# Design review: a nanobody against a citrus prolamin-like protein

The target is a prolamin-like domain-containing protein from Citrus, and the sequence used may be a single domain of it.

Target sequence: MLNPMNSHFRRRQLTSIFYKKCTKKMTSDCSENIFVYMFDDVEVNRTCCLELVQMGEACHFALVENVFSSPVYKANANSGLLRSRNLWNQCAILADEYD

Starting nanobody (VHH): QVQLVESGGGPVEAGGSLRLSCAASGRTSNILNMAWFRQAPGKEREFLSVLSWRLGRTSIADSVKGRFTMSRDPAKITVYLQMNGLKPEDTAVYYCAAATFLIGLFNTDPEGYDDWGQGTQVTVSS

A model of the two together, with the target as the first chain:
């Protein structure tokens, strides 16, 4: 029965380090703007779109998947993941046009 | 930054009840989640419950399910932990925590929370 279940704790610590590195690339105000967008029809402003793209796609979807694995948010996972993908696409287009 | 102040702790006899409060102030509009943790002497900080501020939804750790409930008062930016059927093993410092970044939605991990209160002592006597 010995599975590396003890490594589950270590994996969570390494995952937390990854997420902390991701969030250092984004301000808390933009974090909130993006979070609210996943649930409501609010606009993500241009500054926060640029912060999102600078943070990067891997960070964005990892953070979003973590949000919707939470017991308090997982009921919204289908719509939230679709909205987050739409947001990435919108912001990526905006950032490319800015350059 | 959010400032958090816990209250309502103290001595209580086994089988008794307590209601803890955590009042938030500062940049409270950025709060995504609030949570309760506890830490007994010599133990790691243990997750108890989490509330999604926007949705009003809560989740309670299995170890205290049926005895503890979490609630909020949005008018005061305050969360509560109602603790019933208290046992000596519930003796701990109880902490309130707030998450204000997407990463802080790591609901059961203390590292997911940006702001912490100073804690309130609960002591359950036999």
């Amino acid at each position: 029965m010995l599975n590396p279940m003890n490594s589950h704790f270590r994996r969570r610590q390494l995952t937390s380090i990854f997420y902390k590195k991701c969030t250092k690339k984004m301000t808390s105000d933009c974090s909130e703007n993006i979070f609210v967008y996943m649930f409501d029809d609010v606009e993500v402003n241009r500054t926060c779109c640029l912060e999102l793209v600078q943070m990067g796609e891997a960070c964005h979807f990892a953070l979003v998947e973590n949000v919707f694995s939470s017991p308090v948010y997982k009921a919204n996972a289908n719509s939230g993941l679709l909205r987050s993908r739409n947001l990435w696409n919108q912001c990526a287009i905006l950032a490319d046009e800015y350059d | 930054q959010v400032q958090l102040v816990e209250s309502g702790g103290g001595p209580v006899e086994a089988g008794g009840s307590l209601r803890l409060s955590c009042a938030a102030s500062g940049r409270t509009s950025n709060i995504l989640n609030m949570a309760w943790f506890r830490q007994a002497p010599g133990k790691e900080r243990e997750f108890l419950s989490v509330l999604s501020w926007r949705l009003g939804r809560t989740s309670i750790a299995d170890s205290v399910k049926g005895r503890f409930t979490m609630s909020r008062d949005p008018a005061k930016i305050t969360v509560y932990l109602q603790m019933n059927g208290l046992k000596p093993e519930d003796t701990a410092v109880y902490y309130c925590a707030a998450a204000t970044f997407l990463i802080g939605l790591f609901n059961t991990d203390p590292e997911g929370y940006d702001d912490w209160g100073q804690g309130t002592q609960v002591t359950v006597s036999s």

The site is largely helical. Target F35, V36, P71, V72 and Y73 offer nonpolar surface, with acidic D40 nearby, while another helix presents S16, Y19 and K20. Numbering is sequential along each chain and follows no antibody scheme.

All structures and outcomes here are computed, not measured. Each round is compared with the parent sequence, the best design up to that point.

## Round 1: L102R

Binder L102, in CDR3, rests against target F35. Arginine here is predicted to diminish binding sharply, and the edit is dropped. No reliable pose emerges, plausibly because a charged group is costly to bury against nonpolar surface.

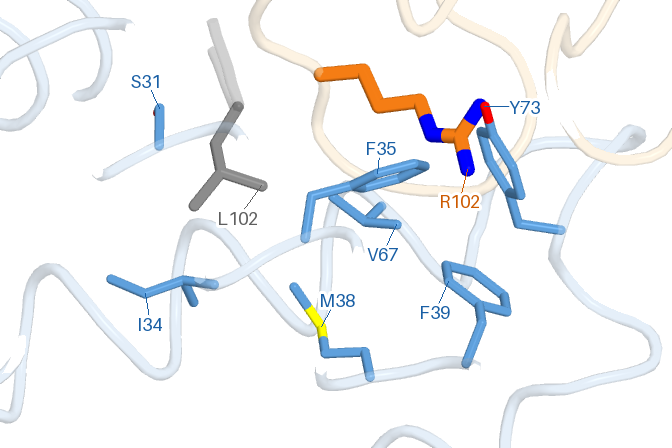
L102R laid onto the parent pose near target F35, M38 and V67, with the old side chain gray, the new one orange and target residues blue. Only one of the repeated predictions is pictured each time, with dashes for its possible hydrogen bonds; the text follows the consensus of the predictions, so the two can differ.

## Round 2: S52R

In CDR2, S52 sits against target V72 and Y73 and hydrogen-bonds to the tyrosine. Computed binding goes down steeply, so serine stays. The variant cannot be placed with confidence, and arginine is probably too long for this spot.

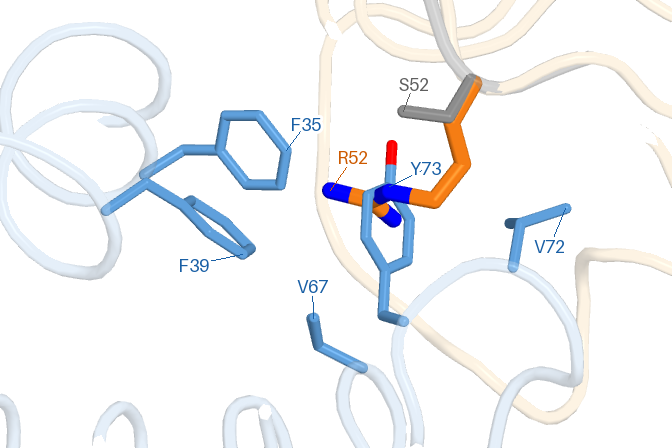
S52R overlaid on the parent pose, beside target V72 and Y73.

## Round 3: N33F

N33 in CDR1 touches target Y73 and forms a hydrogen bond with it. The modelled interaction gets weaker, and the parent sequence stands. The new pose is uncertain, but a phenylalanine side chain cannot make that bond, which may explain the loss.

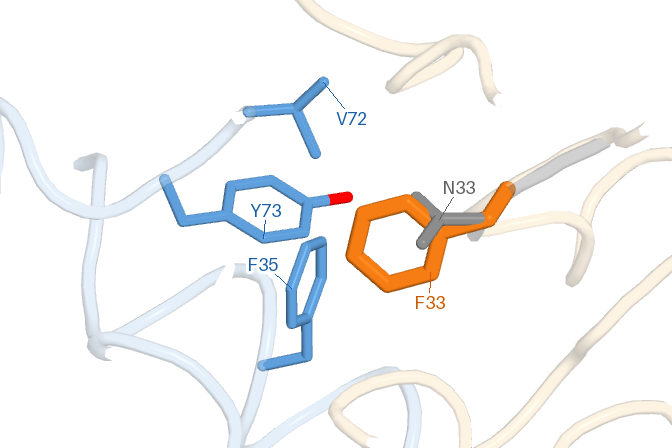
N33F placed on the parent pose, with target F35, V72 and Y73.

## Round 4: L102F/D109H

Within CDR3, L102 contacts target F35, while D109 only grazes target R12. The pair is predicted to diminish binding and is set aside. With no dependable pose, the loss cannot be assigned to either edit.

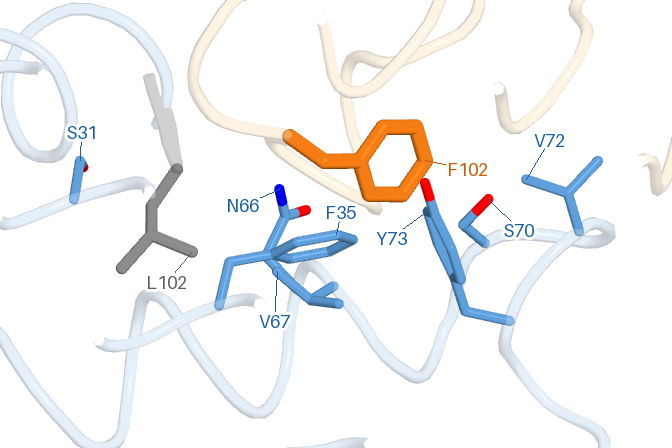
L102F laid onto the parent pose, near target S31, F35 and V67.

## Round 5: S52Y/R54K

Binder S52 bonds to target Y73, and its CDR2 neighbour R54 lies on target F35 and V36 while forming a salt bridge with D40. Computed binding goes far down, and neither edit is kept. No trustworthy pose results. Lysine preserves the charge, so crowding by tyrosine is a reasonable suspect, though it is not tested alone.

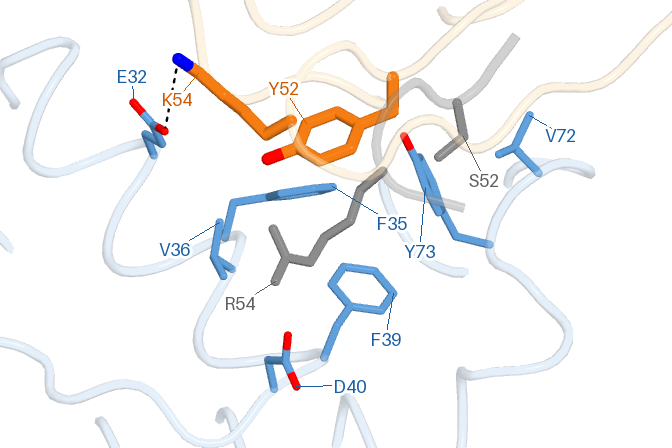
S52Y/R54K with target F35, V36, D40, V72 and Y73.

## Round 6: N33D

Binder N33, which touches and hydrogen-bonds to target Y73, becomes aspartate. This is predicted to boost binding, and D33 enters the parent sequence. It keeps the same contacts, while binder L55 gains packing against target F39. A carboxylate of nearly the same shape may accept the tyrosine's hydrogen bond better than an amide.

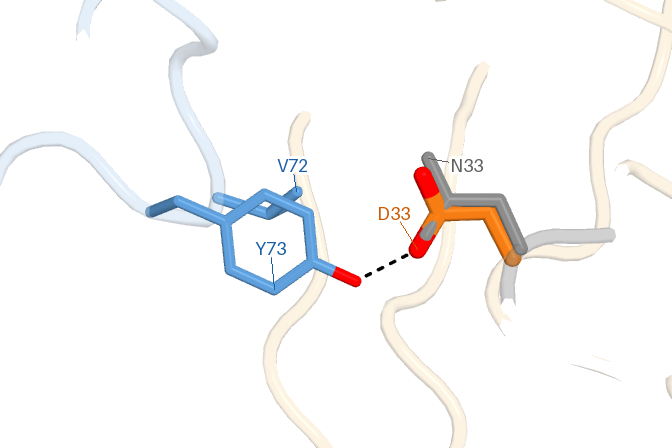
N33D beside target V72 and Y73.

## Round 7: L102F

In the current parent's model, binder L102 lies against target T23. Computed binding is essentially unchanged with phenylalanine, so leucine remains. The ring reaches target S31, F35, M38, L63 and V67, and the contacts do not explain why this broader packing brings no gain.

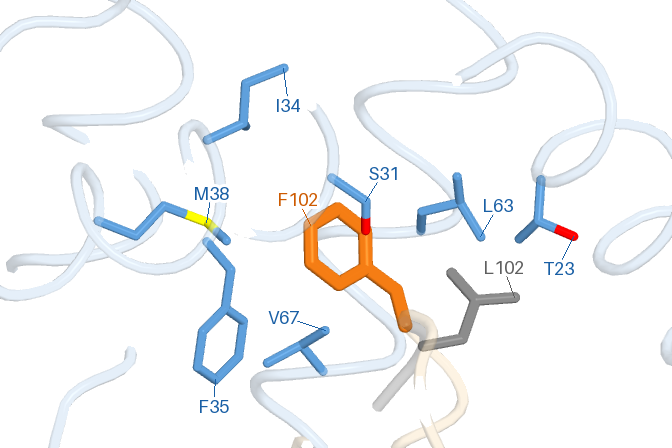
L102F among target T23, S31, F35, M38, L63 and V67.

## Round 8: L32I/L102F/I103Y

L32 in CDR1 touches target F35, and L102 touches target T23. Binder I103 meets target F35, V67 and Y73, with a backbone hydrogen bond to N66. The modelled interaction gets much stronger, and all three edits are carried forward.

The pose shifts, though I32 stays on target F35. F102 lies among target I34, F35, M38, V64 and V67, its backbone bonded to S31. Y103 contacts target T23, M26, I34, M55 and L63 and hydrogen-bonds to H60. The rearranged loop probably fits the nonpolar surface better, but no single edit can take the credit.

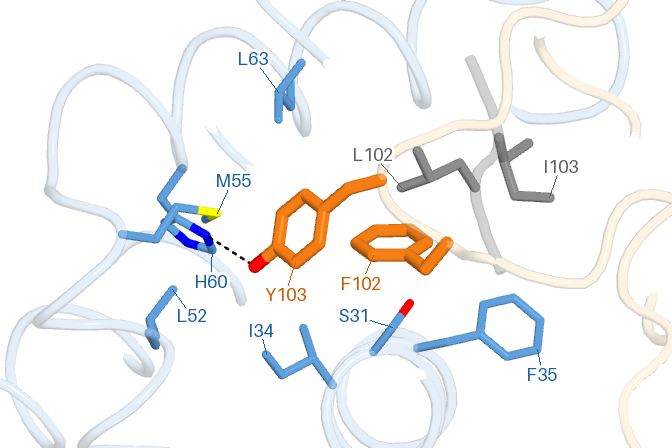
I103Y and L102F, with the old binder laid onto the new pose, near target I34, F35, M55, H60 and L63.

## Round 9: I32L/S52T/R54L

Binder I32 contacts target F35, S52 bonds to target Y73, and R54 spans target F35 and F39 while pairing with D40. Computed binding goes down, leaving the parent sequence in place. The replacements keep their packing partners, but the hydrogen bond and salt bridge disappear, and F102 loses target V64 and V67. The missing polar contacts are a likely cause.

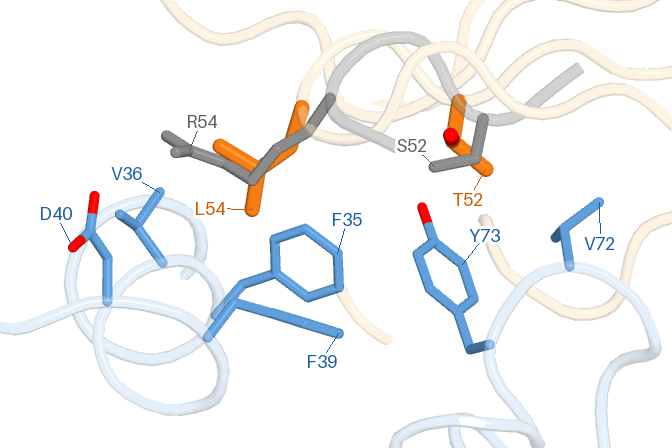
R54L and S52T with target F35, F39, D40, V72 and Y73.

## Round 10: S59L/E111S

S59 in CDR2 touches target P71. E111 in CDR3 hydrogen-bonds to target S16 and forms a salt bridge with K20. These edits are predicted to diminish binding and are not adopted. L59 still meets P71, but S111 merely brushes S16, and binder S52 and R54 lose some packing. Removing the charge pair may account for the decline.

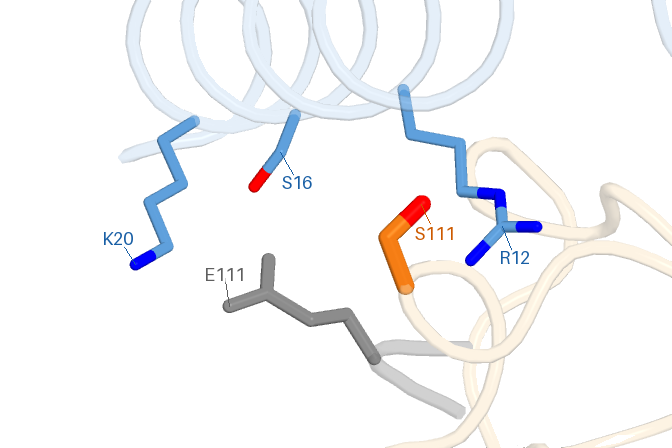
E111S near target R12, S16 and K20.

## Round 11: Y103G/L105G

Binder Y103 sits among target T23, M26, I34, M55, H60 and L63, while L105 covers target V67 and Y73. Computed binding goes up substantially, and both glycines join the parent sequence.

Each glycine makes a backbone hydrogen bond to target N66. In CDR1, N30 gains target S28 and D29, and the I32 backbone bonds to target Y73. Glycine's small size and flexibility may let the loop and CDR1 settle closer, outweighing the lost side-chain packing.

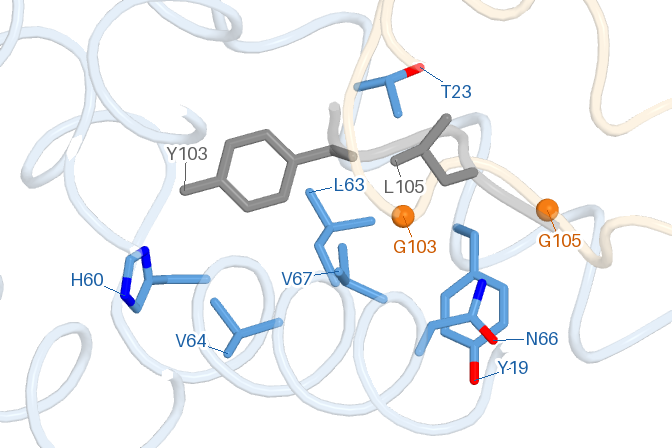
Y103G/L105G with target T23, H60, L63, N66 and V67.

## Round 12: L55F/T100I/F102R

L55 in CDR2 contacts target F39 and Y73, and the backbone of T100 in CDR3 bonds to target S28. F102 nestles among target S31, I34, F35, M38, L63 and V67. The modelled interaction gets far weaker, so the set is discarded.

F55 keeps its partners, but I100 loses the S28 bond. R102 bonds to target H60 while giving up M38, L63 and V67. Together with round 1, this suggests that the patch tolerates arginine poorly.

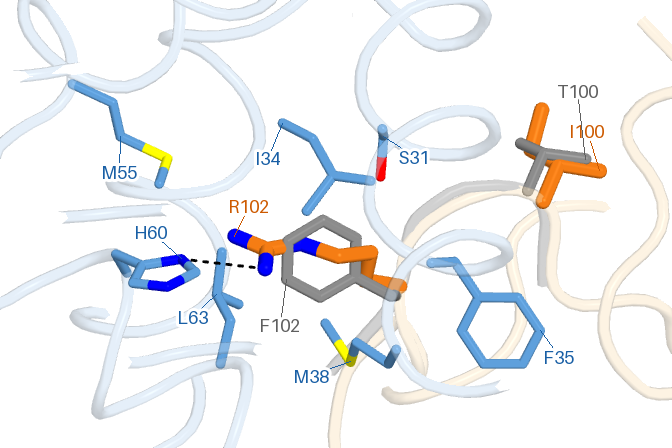
F102R and T100I with target S31, I34, F35, M38 and H60.

## Round 13: N30D/F102L/N107T

Binder N30 touches target S28 and bonds to D29, F102 covers the patch around target F35, and N107 in CDR3 bonds to target S70. The combination is predicted to diminish binding greatly and is dropped. Its pose is unresolved. Repulsion between binder D30 and target D29, or reduced packing at 102, could contribute.

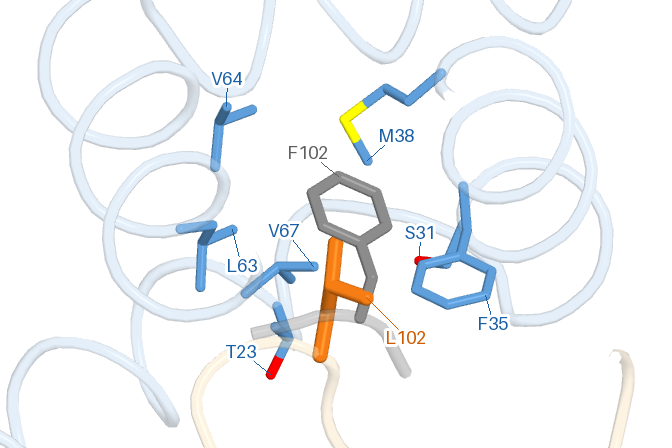
F102L among target S31, F35, M38, L63 and V67.

## Round 14: F106D

F106 in CDR3 leans on target Y19. With aspartate, computed binding goes down, and phenylalanine is retained. D106 finds no lasting contact, and the links from binder T100 to target S28 and from binder D114 to target K20 are lost. The ring likely helps hold the loop against this helix.

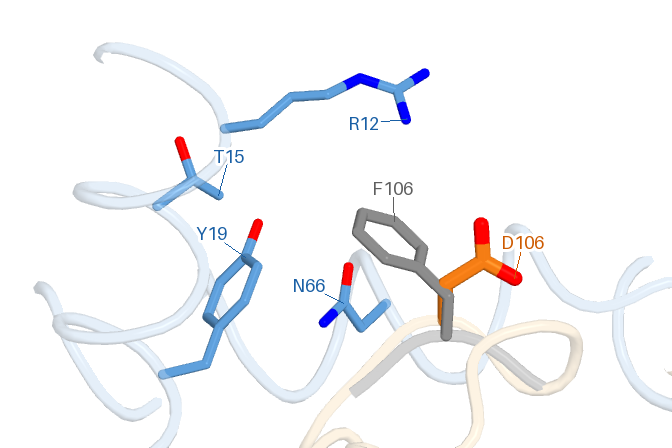
F106D near target R12, T15, Y19 and N66.

## Round 15: G104A/D109Y

Binder G104 lightly brushes target Y19, K20, T23, L63 and N66, and D109 grazes target S16. The modelled interaction holds about level, so the parent sequence is unchanged. A104 remains in light contact, Y109 lies against target R12, and binder E111 gains a salt bridge to that arginine. Loss of the bond from T100 to target S28 may offset such gains.

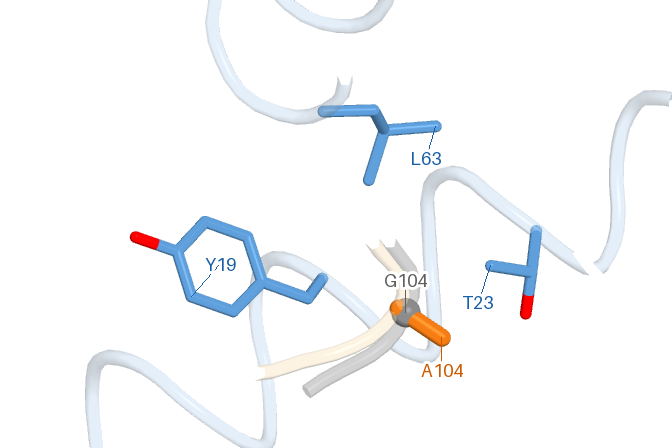
G104A beside target Y19, T23 and L63.

## Round 16: R57T/N107P

R57 in CDR2 rests on target V72 and hydrogen-bonds to its backbone and to N76. Binder N107 bonds to target S70. The pair is predicted to boost binding, and both edits are kept.

T57 preserves the V72 contacts, P107 only skims target S70 and P71, and binder T108 gains a hydrogen bond to target R12. A shorter side chain at 57 and a stiffer loop at 107 may lower the cost of ordering the binder, although their effects are not separated.

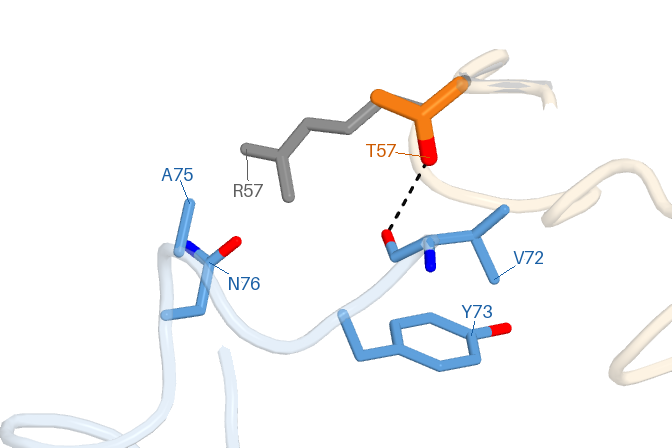
R57T with target V72, Y73, A75 and N76.

## Round 17: D33K/G104A/F106S

Binder D33 bonds to target Y73, G104 lies loosely by target Y19 and its neighbours, and F106 now covers target R12, T15 and Y19. Computed binding goes down heavily, and none of the edits is kept. No credible pose is found. Earlier rounds point to the changes at 33 and 106 more than to the alanine.

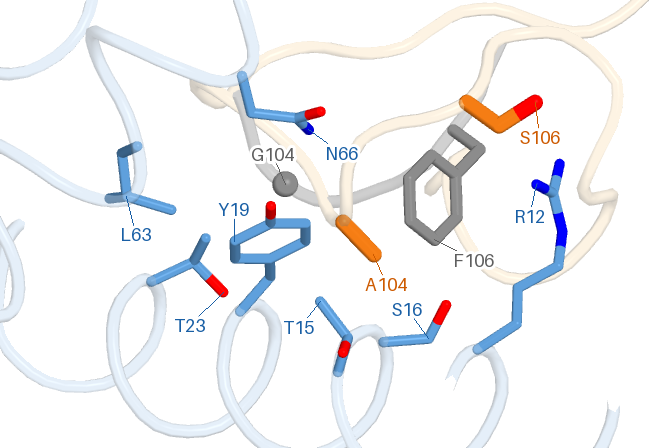
G104A and F106S laid onto the parent pose, near target R12, T15, Y19 and T23.

## Round 18: S52D/F106Q

Binder S52 sits against target V72 and Y73, bonding to the latter, and F106 lies on target R12, T15 and Y19. The modelled interaction becomes much weaker, and the parent sequence stands. The pose is too uncertain to read, but burying a charge at 52 and removing the ring at 106 are both plausible costs.

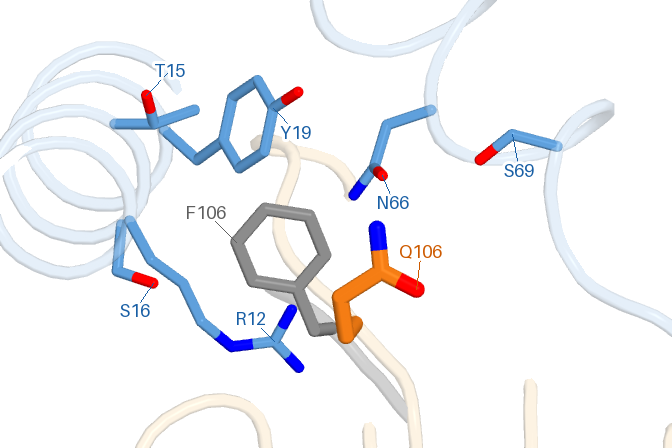
F106Q overlaid on the parent pose, beside target R12, T15, S16 and Y19.

## The final design

The best design comes from round 16 and carries L32I/N33D/R57T/L102F/I103G/L105G/N107P. Its computed binding is far stronger than that of the start, and its interface is predicted with confidence.

Final sequence: QVQLVESGGGPVEAGGSLRLSCAASGRTSNIIDMAWFRQAPGKEREFLSVLSWRLGTTSIADSVKGRFTMSRDPAKITVYLQMNGLKPEDTAVYYCAAATFFGGGFPTDPEGYDDWGQGTQVTVSS

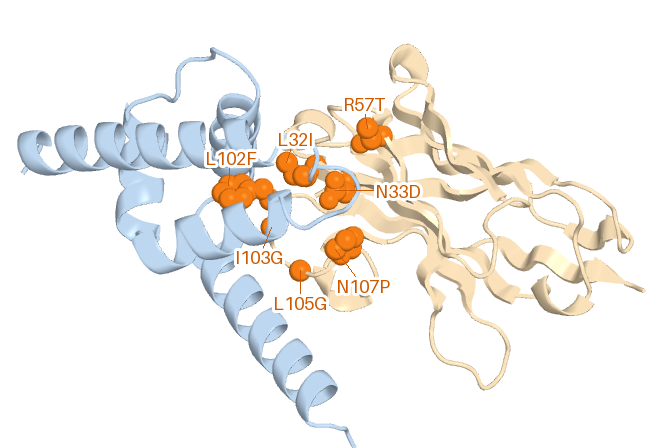
The whole final complex, with the target pale blue, the binder pale orange and side chains that differ from the start as orange spheres.

## What this target wants from a binder

In CDR3, the predictions favor aromatic anchors separated by small, flexible residues. Binder F102 covers target I34, F35, M38, L63 and V67, although its benefit appears only alongside other edits, and F106 lies on target Y19. Between them, glycines at 103 and 105 offer their backbone to target N66.

Around target V72 and Y73, the models prefer compact hydrogen-bonding side chains: aspartate at binder position 33, serine at 52 and, in combination with P107, threonine at 57. Complementary charges complete the modelled interface, with binder R27 and R54 meeting target D29 and D40, and binder D109 and D114 meeting target R12 and K20. None of these pairs is tested alone.

The predictions argue against arginine at binder position 102, bulk or charge at 52, phenylalanine or lysine at 33, and polar replacements for F106. Combinations that remove R54 or E111 also fare worse, so both are best retained.